# Designing a minibinder for an AsnC-family regulator

The target is an AsnC-family transcriptional regulator from Apibacter, possibly a single domain of it. The site combines the start of its chain with a patch of strands, loops and helix farther along. All structures and binding effects described here are computed predictions, and none is a measurement.

Target sequence: MRVSDIHTIELDGIDKIILKALMENSKIPVTNIAKQVGVSSTAIHQRIKKLEKAKLIEDPVTPLNYKLLGYKTTAYVGIFLEKSAQYKEAIKSMMKIPEIIEAHFTTGNYAIFIKILCKDNDHLMSVLRNEIQNIKGIERTETIISLEQSISRQIIP

Starting binder, a helical design of 67 residues: DDDDDEDEILREFVRRARREKDFSLLSAALLAEIMRRAARRGKTLDDAFATFFRLKGKLRRLYYAAQ

Structure prediction before any mutation:
């Protein structure tokens, strides 16, 4: 992708109503949205299909409450590389570590900033020492454990 | 050529580094300059990021060596 190829999608008022409804409850019946807007269910369905084809509405997934599966520790790790050219190989290695749920190329002192979800501090330390530390090119890491996620929400379109 | 361009950018940002207390702000400015040039030259995001990480690495070492 070229830097100059970034584009956006224009939304009308009906599109925004549809999106807000789906973001609150992805299983809302299309008939309920149609009633709210004052148009046919077919019209709403066609708009949803268009937004799905454009990839504005992404493929559906089911979010899980991972605390109920014992995942009680969220950490963020800043990664320093020995050589800046190694970032692609480092990311490839990180793809193999399932506890890493986000990775970012960043400005600032870190080369890579990652989010890790683990069951507890012992699990986190094992991932850091036995998996992340073994990635070729990592100079050092800095770890911040999240004590509380005080805000988590979606941007309203 | 690209090597001369990178040297020019690095020299400019080394001068800025003497006045900047926050490397994160300096590196964000570096990214903005690299992205602007990449957009005008039709470069890919991969090429722009490779340049950024290379120059950020050099700039970071010079920034902290001057402390």
């Amino acid at each position: 992708m070229r830097v100059s190829d970034i584009h956006t999608i224009e939304l009308d008022g009906i599109d925004k109503i549809i999106l807000k409804a789906l973001m609150e409850n992805s299983k809302i019946p299309v008939t309920n949205i149609a009633k709210q807007v004052g148009v046919s269910s077919t019209a709403i369905h066609q708009r949803i299909k268009k937004l799905e084809k454009a990839k504005l509405i992404e493929d559906p997934v089911t979010p899980l409450n991972y605390k109920l599966l014992g995942y009680k520790t969220t950490a963020y790790v800043g990664i320093f590389l020995e050589k800046s050219a190694q970032y692609k190989e480092a990311i490839k290695s990180m793809m193999k570590i399932p506890e890493i749920i986000e990775a970012h190329f960043t400005t600032g002192n870190y080369a890579i900033f990652i989010k890790i979800l683990c069951k507890d501090n012992d699990h986190l330390m094992s991932v850091l020492r036995n998996e992340i530390q073994n990635i070729k090119g990592i100079e050092r890491t800095e770890t911040i454990i999240s004590l509380e996620q005080s805000i988590s929400r979606q941007i309203i379109p | 050529d690209d090597d001369d361009d990178e040297d020019e950018i690095l020299r400019e940002f080394v001068r800025r580094a003497r006045r900047e207390k926050d490397f994160s702000l300096l590196s964000a400015a570096l990214l903005a300059e690299i992205m602007r040039r990449a957009a005008r030259r039709g470069k890919t995001l991969d090429d722009a990021f490779a340049t950024f990480f290379r120059l950020k690495g050099k700039l970071r070492r010079l920034y902290y060596a001057a402390q």

Each trial applies substitutions to the incumbent, the best design so far, and is compared with it.

## Phe23 to Thr

Can a small polar residue replace this ring in the binder's second helix? Predicted binding is weaker, and the variant cannot be placed reliably. Phe23 lies against target Gly108 and Asn109, a loop that threonine may be too short to cover. Phe23 stays.

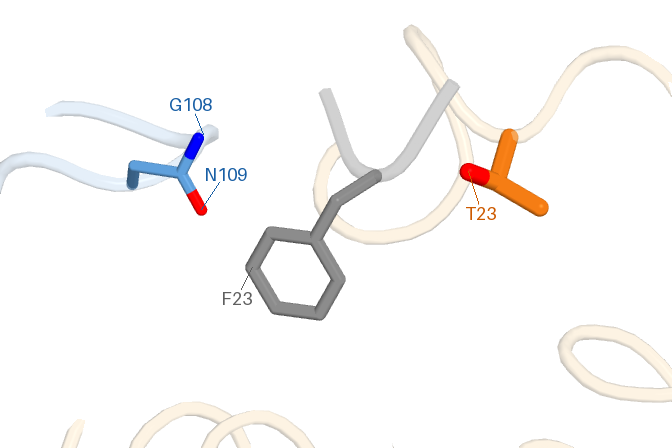
Phe23 to Thr, overlaid on the earlier pose near target Gly108 and Asn109, with the old side chain gray, the new one orange and target residues blue. In every panel, a dashed line is a polar contact in that particular model; the text follows the consensus of the predictions, so the two can differ.

## Gly57 to Phe

What does a ring do here in the third helix? The modelled interface improves. Glycine only grazes target Ser84, whereas phenylalanine covers target Leu81, Glu82, Lys83 and Ser84, probably burying surface left open before. Binder Arg60 also gains a hydrogen bond to target Asn109, while the binder's Phe53 backbone loses one to target Ser84. Phe57 is carried forward.

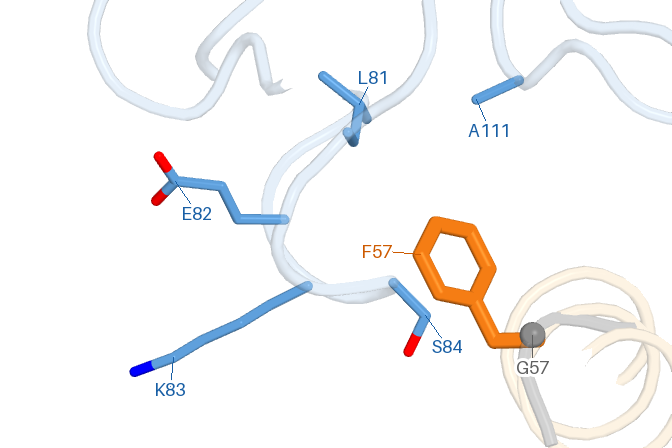
Gly57 to Phe beside target Leu81 through Ser84 and Ala111.

## Ala39 to Gly and Phe57 to Thr

How does the binder fare with smaller residues in its second and third helices? Predicted affinity decreases, and the pose is uncertain. Ala39 meets target Val3 and Phe57 covers target Leu81 through Ser84, so either truncation could cost packing. Neither is kept.

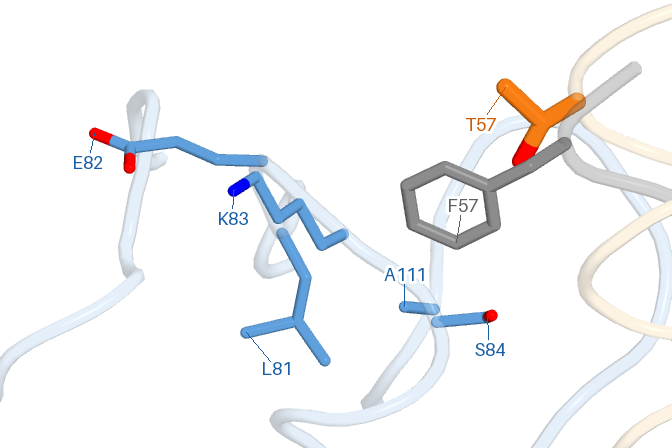
Phe57 to Thr beside target Leu81 through Ser84 and Ala111.

## Ala38 to Met and Leu45 to Glu

What happens when these neighbours of target Val3 change? The modelled interface deteriorates. In the second helix, Met38 makes less contact with that valine than alanine does. In the third, Glu45 keeps leucine's packing there and its backbone hydrogen bond to target Met1, but brings charge to a nonpolar patch. Either could be responsible, and both are dropped.

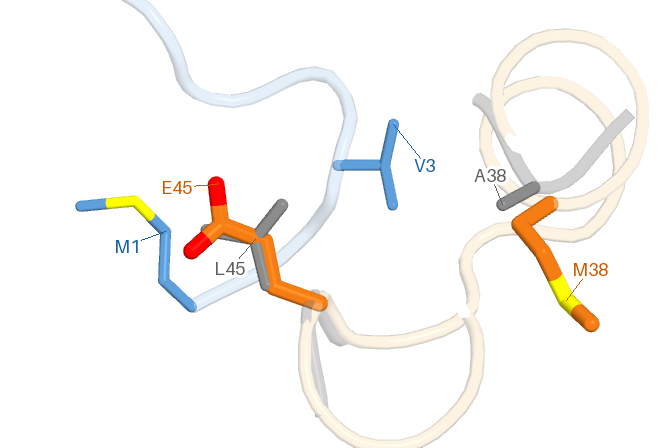
Leu45 to Glu and Ala38 to Met near target Met1 and Val3.

## Leu45 to Tyr

Does an aromatic side chain suit this position? Predicted affinity is about the same. Tyrosine preserves the backbone bond and extends the packing from target Val3 to Met1, Arg2 and Ile6. The wider contact brings no evident advantage, so Leu45 remains.

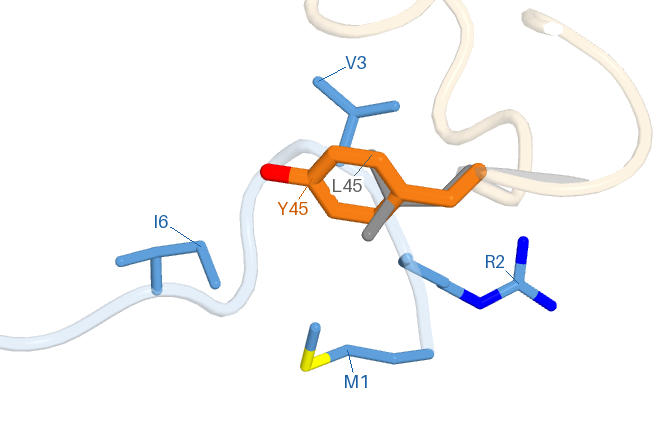
Leu45 to Tyr near target Met1, Arg2, Val3 and Ile6.

## Ala50 to Asp

What does an acid do at this third-helix position? Predicted binding is stronger. Aspartate keeps alanine's backbone hydrogen bond to target Tyr87, adds a side-chain bond to it, and takes over the salt bridge to target Lys88 from binder Asp46. Engaging both neighbours plausibly explains the gain. Asp50 joins the incumbent.

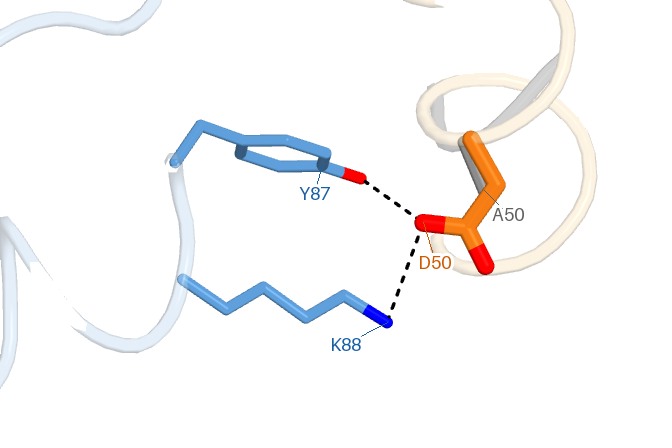
Ala50 to Asp beside target Tyr87 and Lys88.

## Arg19 to Glu

Does reversing a charge in the first helix matter? It is predicted to be neutral. Neither side chain makes lasting contact with the target, and Arg19 stays.

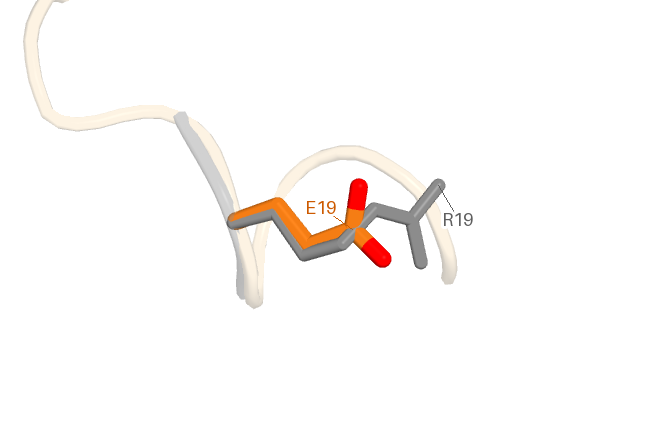
Arg19 to Glu, with no target residue near enough to show.

## Leu45 to Glu and Phe57 to Trp

How do an acid and a larger ring combine? Predicted affinity decreases sharply. Glu45 keeps the backbone bond but loses side-chain contact with target Met1. Trp57 retains target Lys83 and Ser84 while losing Leu81 and Ala111, suggesting a poorer fit despite its size. Binder Asp46 regains its salt bridge, but the pair is rejected.

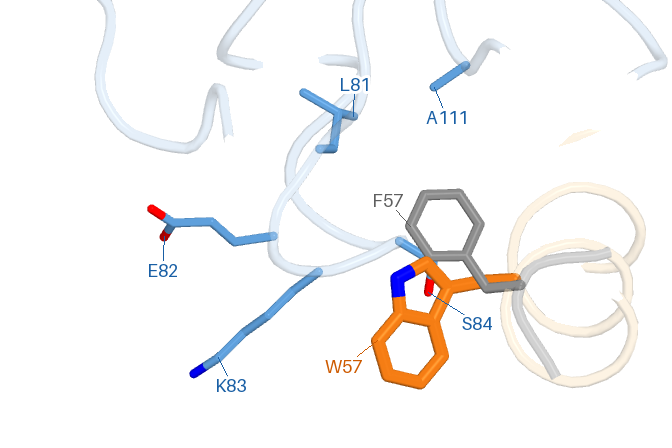
Phe57 to Trp beside target Leu81 through Ser84 and Ala111.

## Leu25 to Arg and Arg60 to Lys

What follows from these changes in the second and third helices? The modelled interface improves, and both are adopted. Position 25 stays clear of the target. Arg60 touches target Phe80 and bonds to Asn109, but sits near the like charge of target Arg140. Lys60 avoids that encounter, resting against target Asn109 and bonding to its backbone. This trial alone cannot divide the credit.

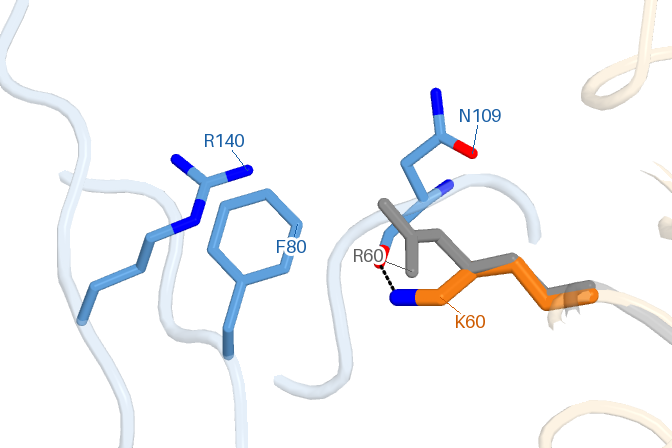
Arg60 to Lys near target Phe80, Asn109 and Arg140.

## Lys60 to Arg

What if only position 60 reverts? Predicted binding is essentially unchanged. Arginine resumes its contacts with target Phe80 and Asn109 and its proximity to Arg140. Relief of repulsion therefore seems a poor explanation for the previous gain. That points toward binder Arg25, whose contribution the contacts do not explain. Lys60 stays.

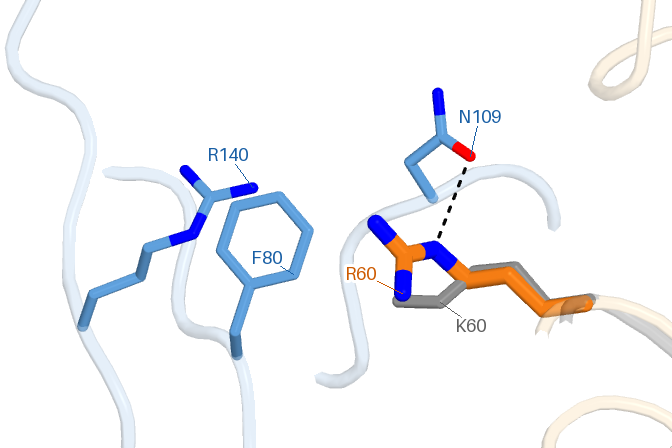
Lys60 to Arg near target Phe80, Asn109 and Arg140.

## Thr51 to Ala

Does trimming this third-helix residue matter? The effect is predicted to be neutral. Neither residue engages the target consistently, although the binder's Gly42 backbone picks up a hydrogen bond to target Arg2. Thr51 is retained.

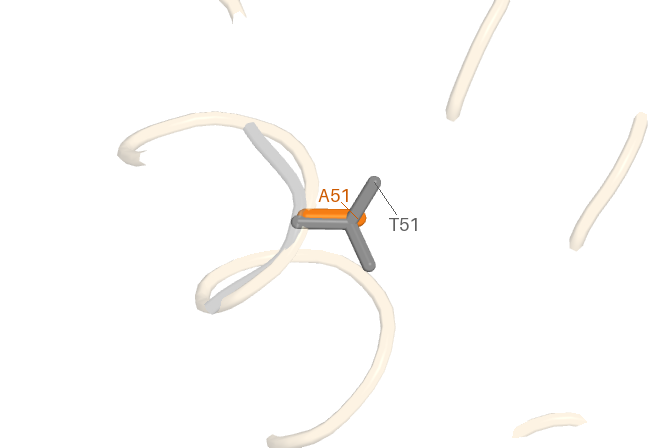
Thr51 to Ala, with no target residue in range.

## Gly42 to Asn and Asp46 to Glu

What do longer polar residues do in the loop and third helix? Predicted affinity holds level. Replacing glancing contacts, Asn42 hydrogen-bonds to target Arg2 and Ser4, and Glu46 forms a salt bridge with target Lys88. Binder Ala39 loses target Val3, which may offset these additions. The incumbent stands.

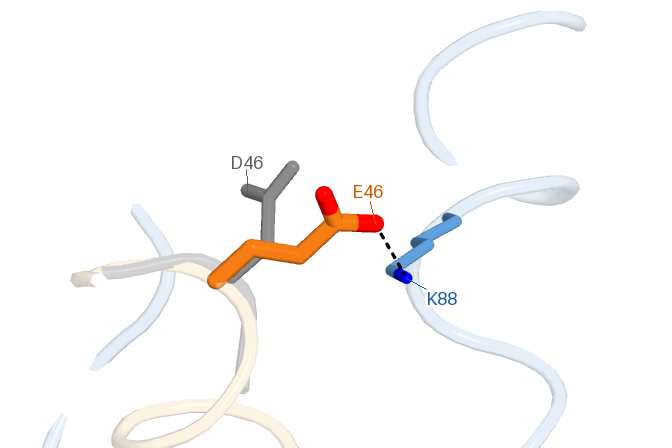
Asp46 to Glu beside target Lys88.

## Asp46 to Tyr and Phe57 to Met

How does the third helix take this pair? Predicted binding is much weaker. Tyr46 leans on target Lys88, while binder Asp50 loses its bonds to that lysine and to target Tyr87. Met57 keeps target Lys83 and Ser84 but gives up Leu81 and Glu82. Both losses may matter, despite new packing by other binder rings on target Phe105 and Leu81. Both substitutions are discarded.

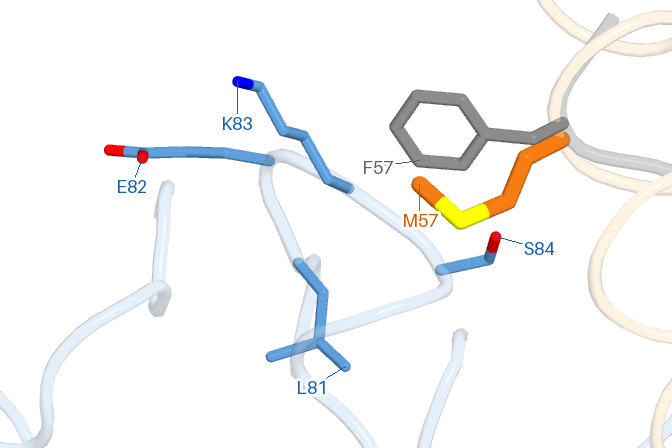
Phe57 to Met beside target Leu81 through Ser84.

## Leu45 to Ala

How much does the side chain here contribute? Shortening it is predicted to be deleterious. The backbone bond to target Met1 survives, but packing against target Met1 and Val3 disappears. Since tyrosine is tolerated, the position appears to need nonpolar bulk. Leu45 stays.

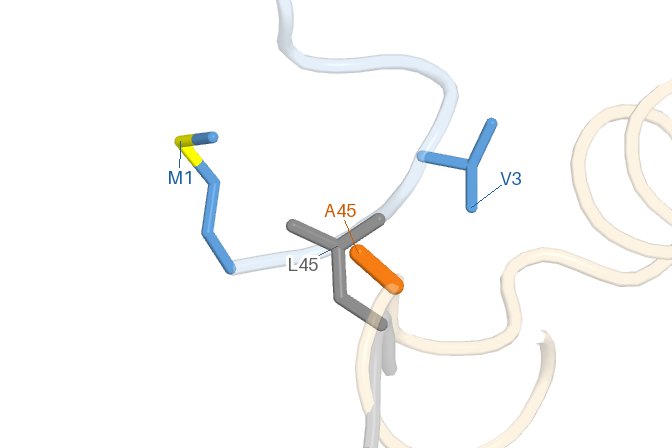
Leu45 to Ala near target Met1 and Val3.

## Ser27 to Glu and Tyr63 to Phe

What comes of adding an acid to the second helix and removing a hydroxyl from the third? The modelled interface deteriorates greatly, leaving no trustworthy pose. Ser27 fits against target Thr107 and bonds to the Gly108 backbone, whereas Tyr63 has no persistent contact. Crowding by glutamate is a plausible cause, though it is not tested alone. Neither is adopted.

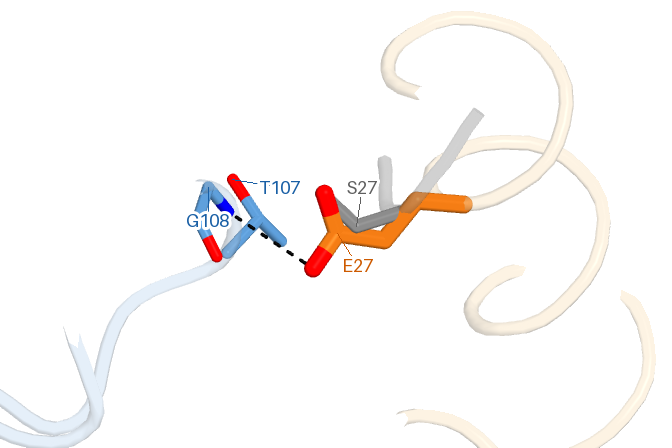
Ser27 to Glu near target Thr107 and Gly108.

## Phe52 to Ser

Can serine stand in for this third-helix ring? Predicted affinity decreases. Phenylalanine rests on target Thr107, while serine meets target Phe105 instead. Binder Leu31 shifts likewise, and binder Asp50 loses its hydrogen bonds to target Tyr87, suggesting that the ring helps hold the helices in position. Phe52 remains.

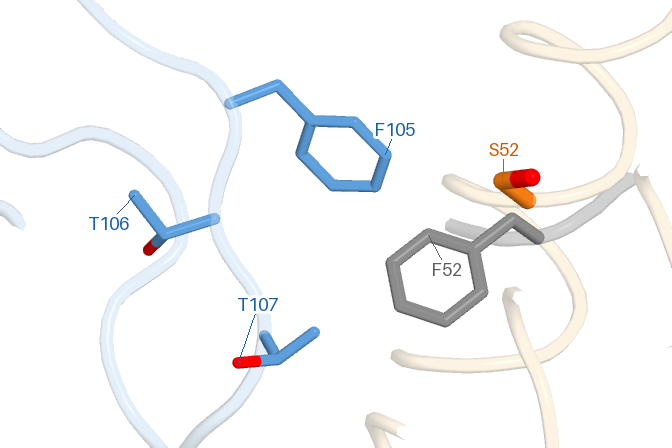
Phe52 to Ser near target Phe105, Thr106 and Thr107.

## Leu45 to Glu and Asp46 to Thr

What happens when the charge moves one position along? Predicted binding is weaker. Glu45 keeps its backbone bond but loses packing against target Met1 and Val3, and Thr46 gives up aspartate's faint contact with target Tyr87 and Lys88. The lost packing echoes the alanine trial, but the effects are not separated. The incumbent is unchanged.

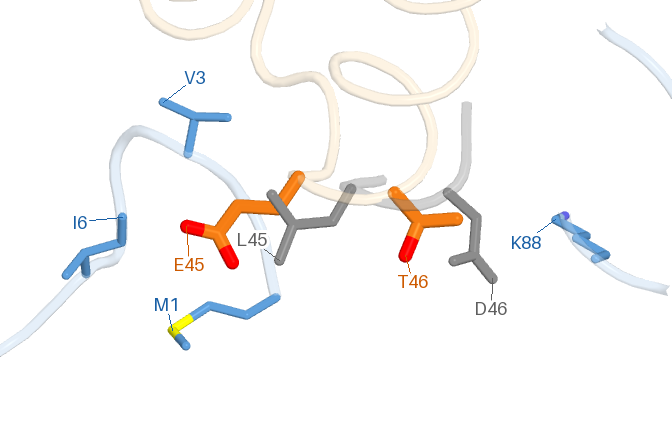
Leu45 to Glu and Asp46 to Thr near target Met1, Val3, Ile6 and Lys88.

## Phe49 to Tyr and Phe57 to Arg

How do more polar replacements for these third-helix rings fare? The pair is predicted to be deleterious. Tyr49 loosens the contact with target Tyr87. Arg57 exchanges packing against target Leu81 and Glu82 for hydrogen bonds to their backbones, which may not repay the loss of the ring. Both phenylalanines stay.

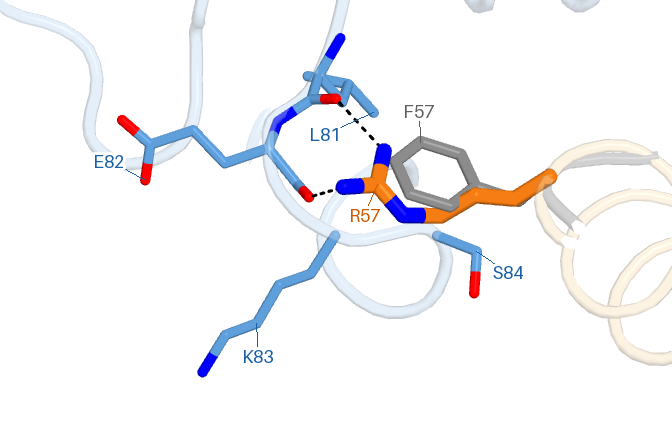
Phe57 to Arg beside target Leu81 through Ser84.

## Ile34 to Val and Phe53 to Tyr

What about a shorter residue in the second helix and an added hydroxyl in the third? Together they are predicted to be beneficial. Position 34 remains off the interface. Tyr53 preserves the ring's packing against target Tyr87, Phe105 and Ala111 and adds hydrogen bonds to the backbones of target Thr106 and Ala111. These bonds offer a likely explanation, although Val34 may contribute. Both are kept.

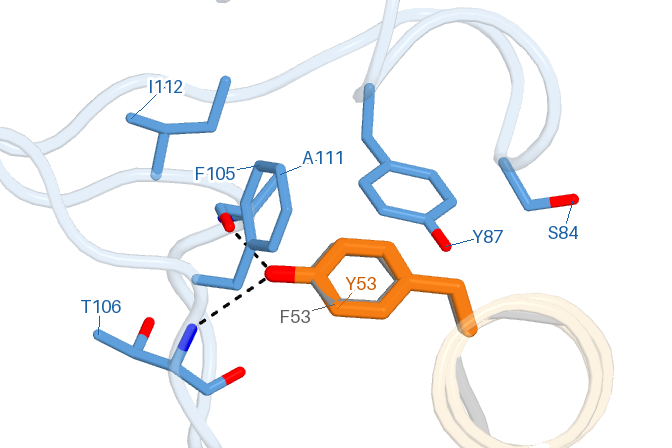
Phe53 to Tyr among target Ser84, Tyr87, Phe105, Thr106, Ala111 and Ile112.

## The resulting design

The best design carries Leu25 to Arg, Ile34 to Val, Ala50 to Asp, Phe53 to Tyr, Gly57 to Phe and Arg60 to Lys. Its interface is modelled with confidence, and its predicted binding is much stronger than the starting binder's.

Final sequence: DDDDDEDEILREFVRRARREKDFSRLSAALLAEVMRRAARRGKTLDDAFDTFYRLKFKLKRLYYAAQ

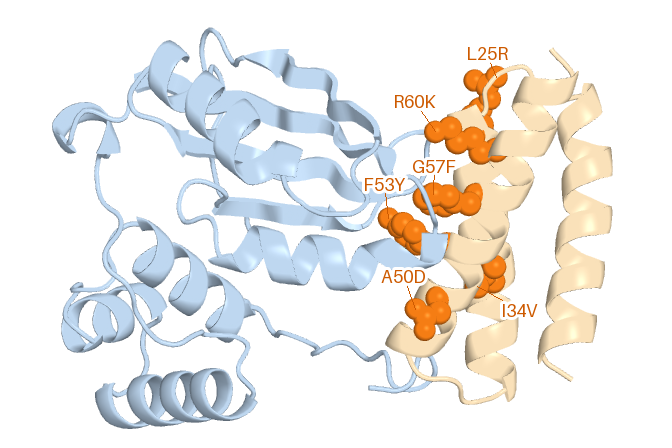
The final complex, with the target pale blue, the binder pale orange and side chains that differ from the start as orange spheres.

## What the target wants

The predictions favor aromatic packing: binder Phe57 over target Leu81 through Ser84, Phe52 against target Thr107, and Phe23 against target Gly108 and Asn109. They also favor nonpolar bulk, leucine or tyrosine, at binder position 45 beside target Met1 and Val3.

The preferred polar groups have well-placed partners. Binder Asp50 engages target Tyr87 and Lys88, while Tyr53, adopted alongside Val34, combines packing with bonds to the target backbone. Binder Ser27, Lys56, Tyr64 and either lysine or arginine at position 60 bond to the target loop from Thr106 to Tyr110, although Lys56 and Tyr64 go untested.

The predictions argue against shrinking binder positions 23, 45 or 52. With less certainty, because the evidence comes from paired substitutions, they discourage glutamate at 27 or 45 and replacing Phe57. Extra contacts alone do not ensure stronger predicted binding.